Q: What surface does this nanobody cover on its target, a DUF5333 family protein from Roseobacteraceae?

Target: MAQAKQDPMMGAAALSAAIHIARDCDGIGLVGGQSEADFLQSASKTLKRQGFRRQAVLKLVYYSKAGVLAKATDQLLAGVGASLADKRALCGHGRKVVGANDLVGQFLERN

Starting nanobody: DVQLQASGGGSVQAGGSLRLSCVASQNILDFIYMGWYRQVPGSQRERVALIIGDRITYAGSVEGRFTISRDNAKNSIYLQMNNLKPEDSAVYYCRAADLFSYWGQGTQVTVSS

Backbone model:
């Protein structure tokens, strides 16, 4: 918890990974049953209020495979044997961590 | 660093009411969401009610009976639980999340027939 709190980009990457899991993986959604748009709007307001870099907030809100957030997201997923391009590995990881006290799983719940 | 203090649990008869409170150690506007979850032994924690941004959502089993609210000045959220049923018996947890998740200790709610 303390180490993750020290790196807002990794937290944003974890949120981005959760959004992709919720989008691509059957039976897994965002916490509270929220639409992606509503979740991103609330997350963007909170992260901006906390002073996260504008680039990270914009990439989180508007989703980009080529941006700094997309790279951080892929690096985070690679660390657990997953990737955005490999739906089977992505959803396998999602099922493993959904609802857990985990950087990614904290934003997910089973539908 | 982030601490959540939940209180207000107890025992009531079916049809009764309870009000849960959760006080955060920091400005609750610094969280992406806050809400209430509950857990019975042997099950995963389930969402009861959630505030995310300006939206509120409820589990279907509690909608119409439970009301979540927020007092930003007191850094608190509340859960008003009316018309309680035995199936509402659980440990209730306050949750807050920014880029990370924080949980309160939990407070027991017991509803007897």
């Amino acid at each position: 918890m303390a180490q993750a709190k020290q790196d807002p980009m990794m937290g944003a990457a974890a949120l981005s990974a959760a959004i992709h899991i919720a989008r691509d993986c059957d039976g897994i959604g965002l916490v509270g049953g929220q639409s992606e748009a509503d979740f991103l709007q609330s997350a963007s307001k909170t992260l901006k209020r906390q002073g996260f870099r504008r680039q990270a907030v914009l990439k989180l809100v508007y989703y980009s495979k080529a941006g700094v957030l997309a790279k951080a997201t892929d690096q985070l997923l690679a660390g657990v044997g997953a990737s955005l391009a490999d739906k089977r590995a992505l959803c396998g990881h999602g099922r493993k961590v959904v609802g857990a006290n985990d950087l990614v799983g904290q934003f997910l719940e089973r539908n | 660093d982030v601490q959540l203090q939940a209180s207000g649990g107890g025992s009531v008869q079916a049809g009764g009411s309870l009000r849960l409170s959760c006080v955060a150690s920091q400005n609750i506007l610094d969280f992406i969401y806050m809400g209430w979850y509950r857990q019975v032994p042997g099950s995963q924690r389930e969402r009861v009610a959630l505030i995310i941004g300006d939206r509120i959502t409820y589990a279907g089993s509690v909608e119409g009976r439970f009301t979540i609210s927020r007092d930003n000045a007191k850094n608190s959220i509340y859960l008003q639980m009316n018309n309680l049923k035995p199936e509402d018996s659980a440990v209730y947890y306050c949750r807050a999340a920014d880029l990370f998740s924080y949980w309160g200790q939990g407070t027991q709610v017991t509803v007897s027939s």

A: A mostly helical face and its neighboring loops. The nanobody's CDR1 lies near target Thr46 and Arg49, CDR2 near Gln34 and Ser42, and CDR3 near Gly11, Leu47 and Gln106. Numbering runs sequentially along each chain, without an antibody scheme. All structures and binding outcomes here are computed, not measured. Each round tests a binder mutation against the reference, the best design so far.

Q: Binder Ile52, in CDR2, packs on target Gln34. Is I52Y predicted to be enhancing, neutral or detrimental for affinity?

A: Detrimental, so the starting design remains the reference. The mutant has no reliable pose to explain why, though a tyrosine ring may be too bulky here.

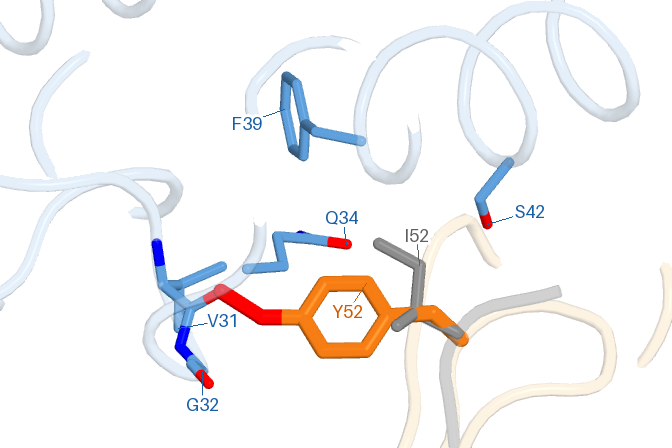
I52Y near target Gln34, Phe39 and Ser42, with the old side chain gray, the new one orange and target residues blue. The close-ups each come from a single predicted structure, whose polar contacts are dashed; the text goes by what most predictions agree on, which may be fewer bonds.

Q: In CDR3, Phe100 rests against target Ala4, Lys5, Gly11 and Leu103. Should I expect F100V to boost binding?

A: No, expect a decline. The complex cannot be modelled with confidence, but valine probably covers too little of the patch that the ring spans.

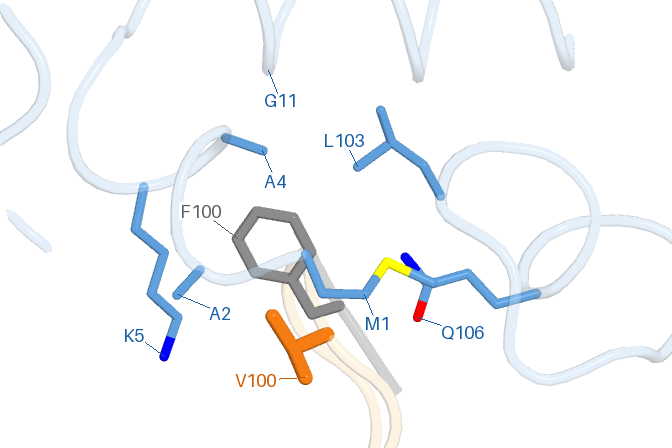
F100V with target Ala4, Lys5, Gly11 and Leu103.

Q: Asp30, in CDR1, packs on target Arg49 and forms a salt bridge with it. Does D30H leave predicted affinity intact?

A: No, it actually increases greatly, and this becomes the reference. His30 packs on Arg49 and hydrogen-bonds to it, while its backbone bonds to target Thr46. A polar ring may suit arginine's flat end better than an exposed charge pair, which competes with water.

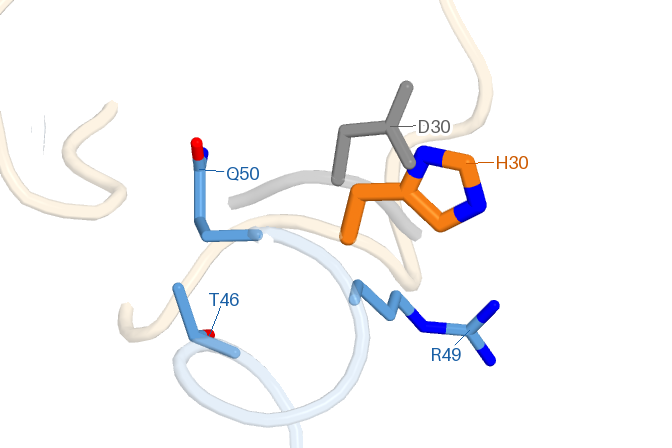
D30H with target Thr46, Arg49 and Gln50.

Q: Asp98, in CDR3, only grazes target Thr46, Gln50 and Phe107. How would you classify the predicted effect of D98R?

A: Strongly detrimental, with no trustworthy pose. A long, positive side chain may not fit where a short acid sits, so light contact need not mean freedom to mutate.

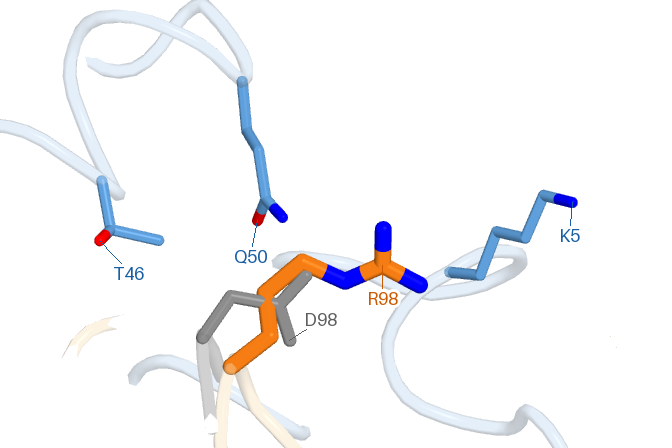
D98R with target Lys5, Thr46 and Gln50.

Q: Leu99, in CDR3, nestles among target Pro8, Gly11, Ala12, Leu47 and Gln50, its backbone bonded to Gln106. Is L99F likely to strengthen binding?

A: No, expect a steep decline. Phe99 keeps the backbone bond but now touches target Ala4, Gly11, Leu47 and Phe52. Binder Asp54 gains a salt bridge to target Lys45, while binder His30 loses its bond to target Thr46. The larger ring seems to shift the whole nanobody.

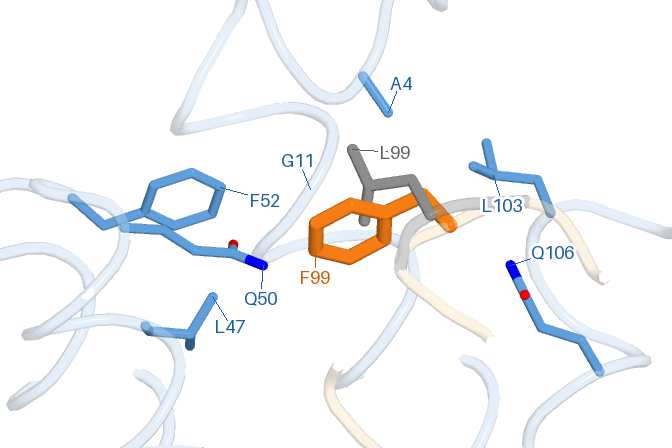
L99F with target Gly11, Leu47 and Phe52, the old binder laid onto the new pose.

Q: Tyr33, in CDR1, packs on target Val31 and hydrogen-bonds to the backbone of Gln106. Is modelled affinity preserved with Y33F?

A: It actually increases, so Y33F joins D30H in the reference. The ring still meets Val31, and binder Arg95 now bonds to the Gln106 backbone. Removing the hydroxyl may make way for a better donor.

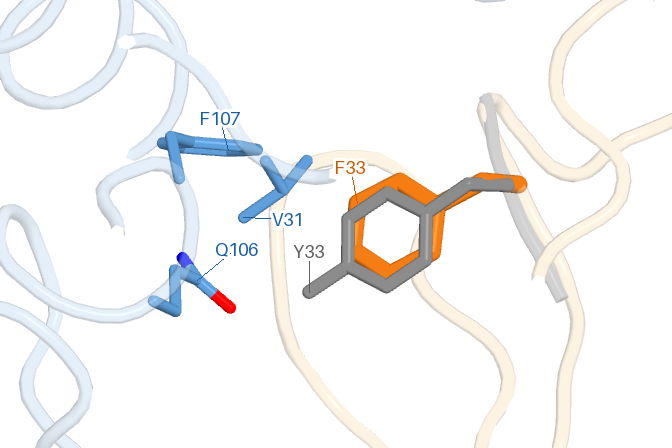
Y33F with target Val31, Gln106 and Phe107.

Q: In this reference, His30 simply packs on target Arg49. Is H30E predicted to enhance binding, weaken it or do neither?

A: Weaken it. Glu30 packs on Arg49 and makes a backbone bond to target Thr46, but forms no salt bridge, and binder Arg55 loses its bond to target Gln34. Both acids trail histidine, suggesting that the ring matters more than opposite charge.

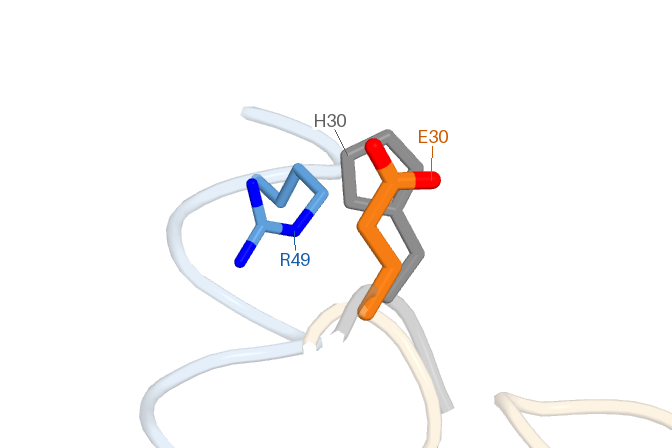
H30E beside target Arg49.

Q: Ser101, in CDR3, hydrogen-bonds to target Gln106 through both backbone and side chain. Should I expect a boost from S101V?

A: No, expect a large decline. Valine keeps the backbone bond and packs on Gln106, but has no hydroxyl for the side-chain bond. Binder Ile32 also leaves target Ser42. Nonpolar contact appears a poor substitute beside this amide.

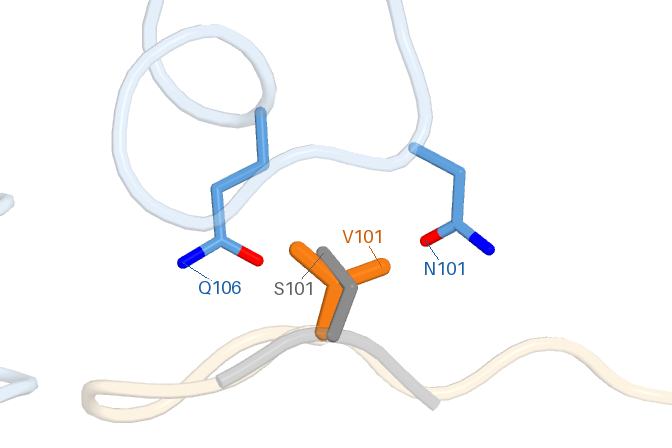
S101V with target Asn101 and Gln106.

Q: Back at Asp98, with its faint contacts to target Thr46, Gln50 and Phe107, does D98E leave predicted affinity intact?

A: No, it drops. Glu98 gains a hydrogen bond to Gln50, but binder Leu99 loses target Ala12 and binder Arg55 loses its bond to target Gln34. Both longer replacements fare worse whatever their charge, so aspartate's compactness may help CDR3 sit properly.

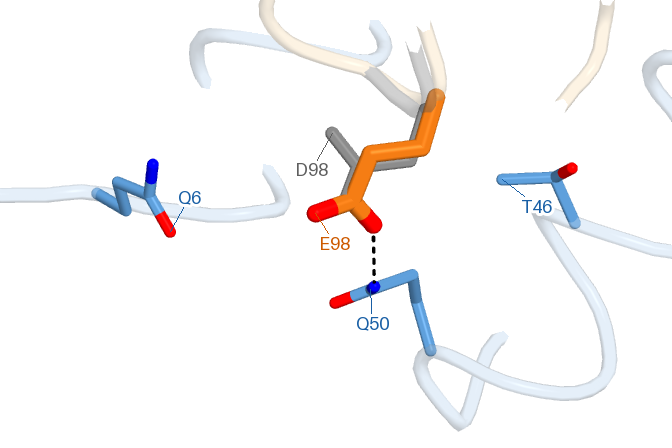
D98E with target Gln6, Thr46 and Gln50.

Q: Leu50, in CDR2, leans on target Val31. Is the predicted effect of L50Y enhancing, neutral or detrimental?

A: Strongly detrimental. Tyr50 keeps Val31, packs on target Gly32, and hydrogen-bonds to the Gly32 backbone and Glu109. However, binder Arg47 loses Gly32, and the binder's Ile32 and Arg55 lose contacts too. The ring probably earns its bonds by displacing its neighbors.

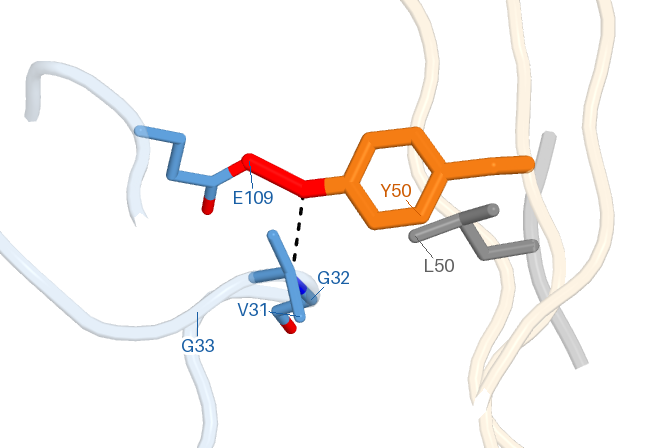
L50Y with target Val31, Gly32 and Glu109.

Q: Arg55, in CDR2, hydrogen-bonds to target Gln34 and the backbone of Asp38, and also makes a salt bridge with Asp38. Would you expect R55L to improve binding?

A: No, expect a sharp decline. Leu55 merely packs on Gln34, and binder Ile32 loses target Ser42. This polar edge apparently needs a long side chain that donates hydrogen bonds.

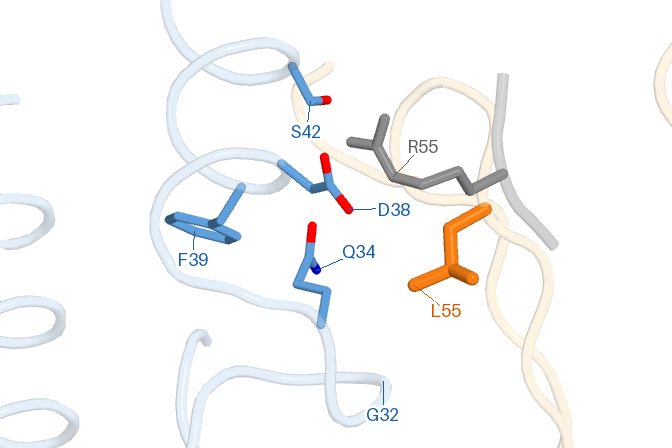
R55L with target Gln34, Asp38 and Ser42.

Q: Phe100 now spans target Gln6, Asp7, Pro8, Gly11 and Leu103. Does predicted affinity hold up with F100Y?

A: No, it drops steeply. Tyr100 bonds to the Asp7 backbone, and binder Tyr102 to target Gln6, but the ring's packing on Asp7 and Pro8 disappears. Accommodating the hydroxyl may pull the ring from its seat.

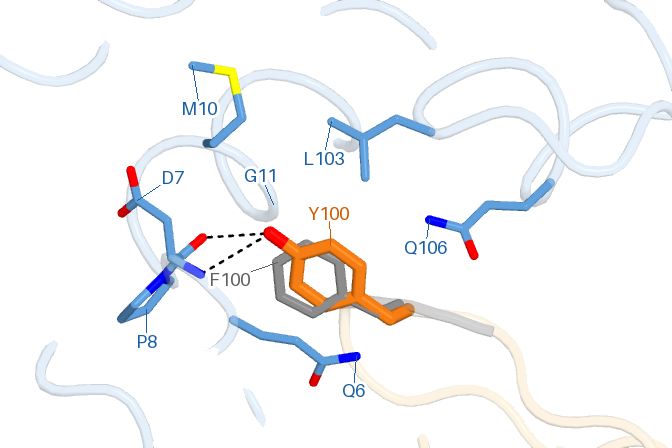
F100Y with target Gln6, Asp7, Pro8, Gly11 and Leu103.

Q: Ala97, in CDR3, has no consistent contact with the target. How would you classify the predicted effect of A97V?

A: Enhancing, and the reference now carries D30H+Y33F+A97V. Val97 reaches target Phe107, plausibly filling a small gap beside its ring. Binder Trp103 also engages target Asn101, while binder Arg55 trades target Gln34 for the Gly32 backbone, so some of the gain may be indirect.

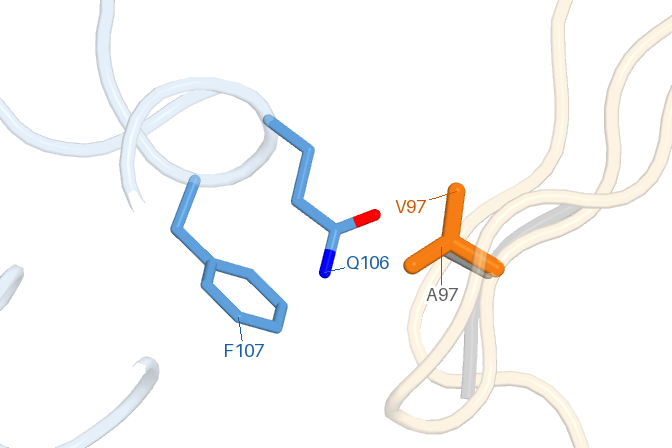
A97V with target Gln106 and Phe107.

Q: Leu99 now packs on target Gly11, Ala12, Leu15, Leu47 and Gln50, still with its backbone bond to Gln106. Should I expect L99Y to boost binding?

A: No, expect a large decline. Tyr99 adds target Pro8 and Thr46 but loses Ala12 and the backbone bond, and CDR2 contacts loosen. As with phenylalanine, an aromatic ring seems the wrong shape for this pocket.

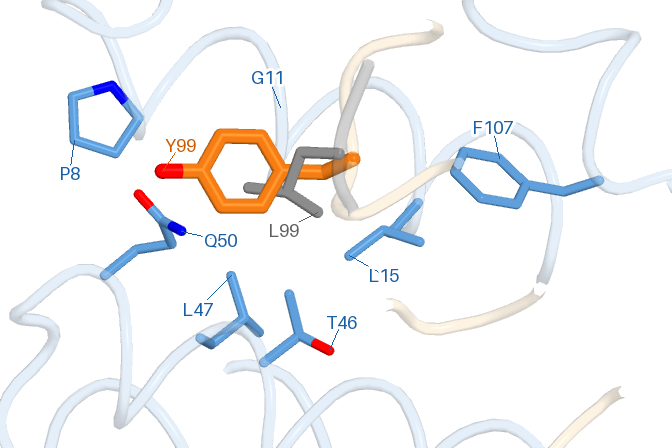
L99Y with target Pro8, Gly11, Leu15, Thr46 and Leu47.

Q: Does L99V, a smaller side chain in that same pocket, leave predicted affinity intact?

A: No, it falls sharply. Val99 keeps target Gly11, Leu15 and Leu47 but loses Ala12, Gln50 and the backbone bond to Gln106. Valine is hydrophobic, yet probably too short to fill the space.

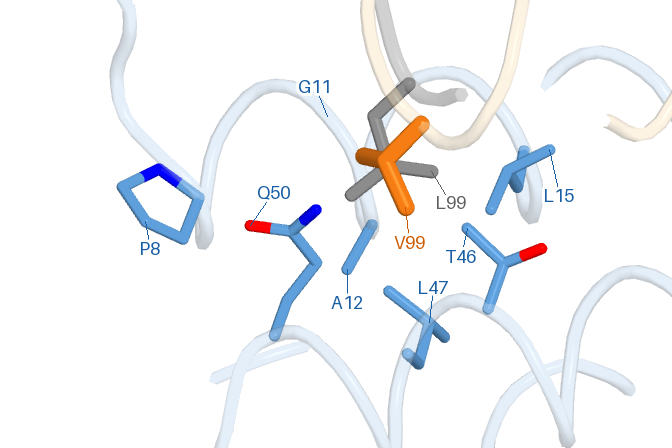
L99V with target Gly11, Ala12, Leu15 and Leu47.

Q: And L99S, which puts a polar side chain there: enhancing, neutral or detrimental in the predictions?

A: Strongly detrimental. Ser99 retains the backbone bond to target Gln106 but packs only on Gly11. That bond is apparently not enough without leucine's nonpolar bulk against target Leu15 and Leu47.

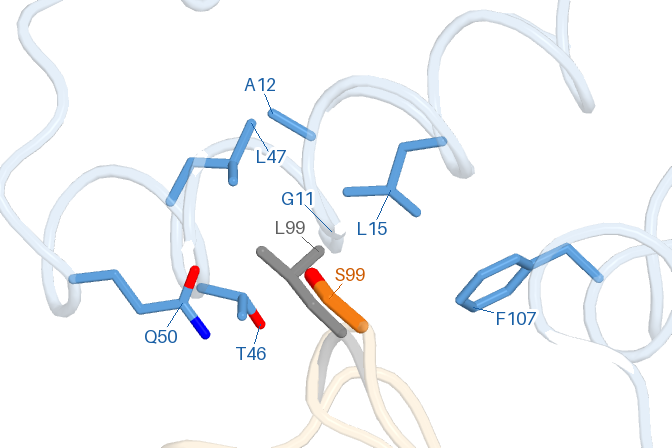
L99S with target Gly11, Leu15 and Leu47.

Q: Tyr102, in CDR3, lies against target Gln6. Is a boost in binding likely from Y102N?

A: No, expect a decline. Asn102 makes no lasting target contact. Binder Arg55 regains its salt bridge with target Asp38, but the binder's Leu50 and Ile52 lose some packing. The tyrosine ring may steady this edge of the interface.

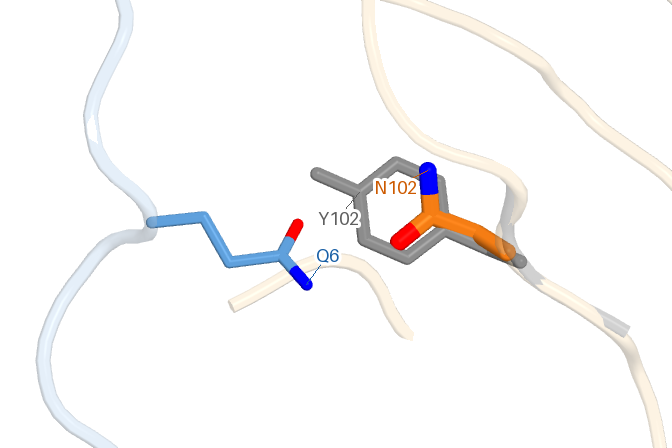
Y102N near target Gln6.

Q: Phe100 still covers target Gln6, Asp7, Pro8, Gly11 and Leu103. Does F100N leave modelled affinity intact?

A: No, it drops. Asn100 touches only Gln6, bonding to its backbone, and the binder's Leu99 and Ser101 lose bonds to target Gln106. Phenylalanine's broad nonpolar face likely anchors the loop, although the contacts do not explain why tyrosine costs more than the smaller replacements.

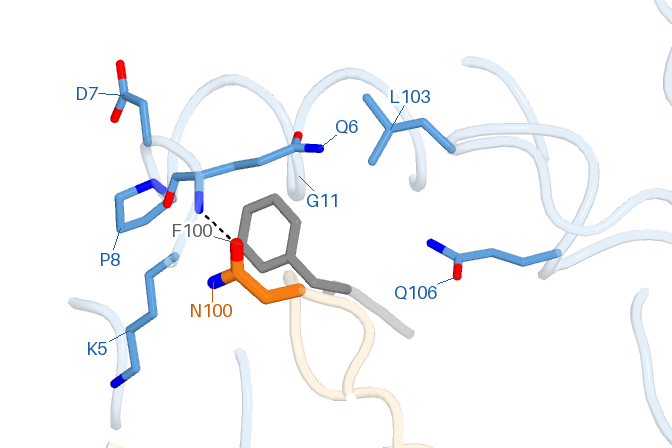
F100N with target Gln6, Pro8, Leu103 and Gln106.

Q: Which design comes out best overall?

A: The one carrying D30H+Y33F+A97V. It is predicted to bind far better than the starting nanobody, with a confidently modelled interface.

Final nanobody: DVQLQASGGGSVQAGGSLRLSCVASQNILHFIFMGWYRQVPGSQRERVALIIGDRITYAGSVEGRFTISRDNAKNSIYLQMNNLKPEDSAVYYCRAVDLFSYWGQGTQVTVSS

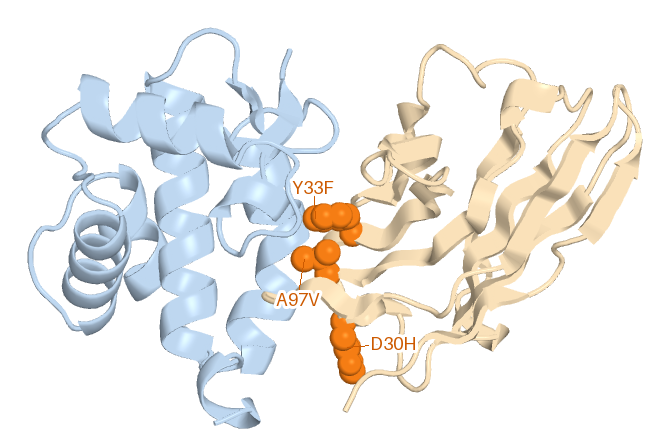
The whole final complex, with the target pale blue, the binder pale orange and the side chains that differ from the start as orange spheres.

Q: What does this target want from a binder?

A: The predictions favor a closely fitted CDR3. On the binder, that means leucine at 99 for the pocket lined by target Gly11, Ala12, Leu15 and Leu47, and phenylalanine at 100 across target Pro8 and Leu103. Around them they favor valine at 97 against target Phe107, a short aspartate at 98, serine at 101 bonding to target Gln106, and tyrosine at 102 beside target Gln6.

In CDR1, they prefer histidine to an acid at 30, facing target Arg49, and phenylalanine to tyrosine at 33, against target Val31. In CDR2, they favor aliphatic side chains at 50 and 52, and arginine at 55 for the polar edge around target Gly32, Gln34 and Asp38.

They disfavor aromatic rings at binder positions 50, 52 and 99, smaller residues at 99, 100 and 102, longer ones at 98, an added hydroxyl at 100, and nonpolar replacements at 55 and 101. A new hydrogen bond or salt bridge seldom raises predicted affinity here when it comes at the cost of existing packing.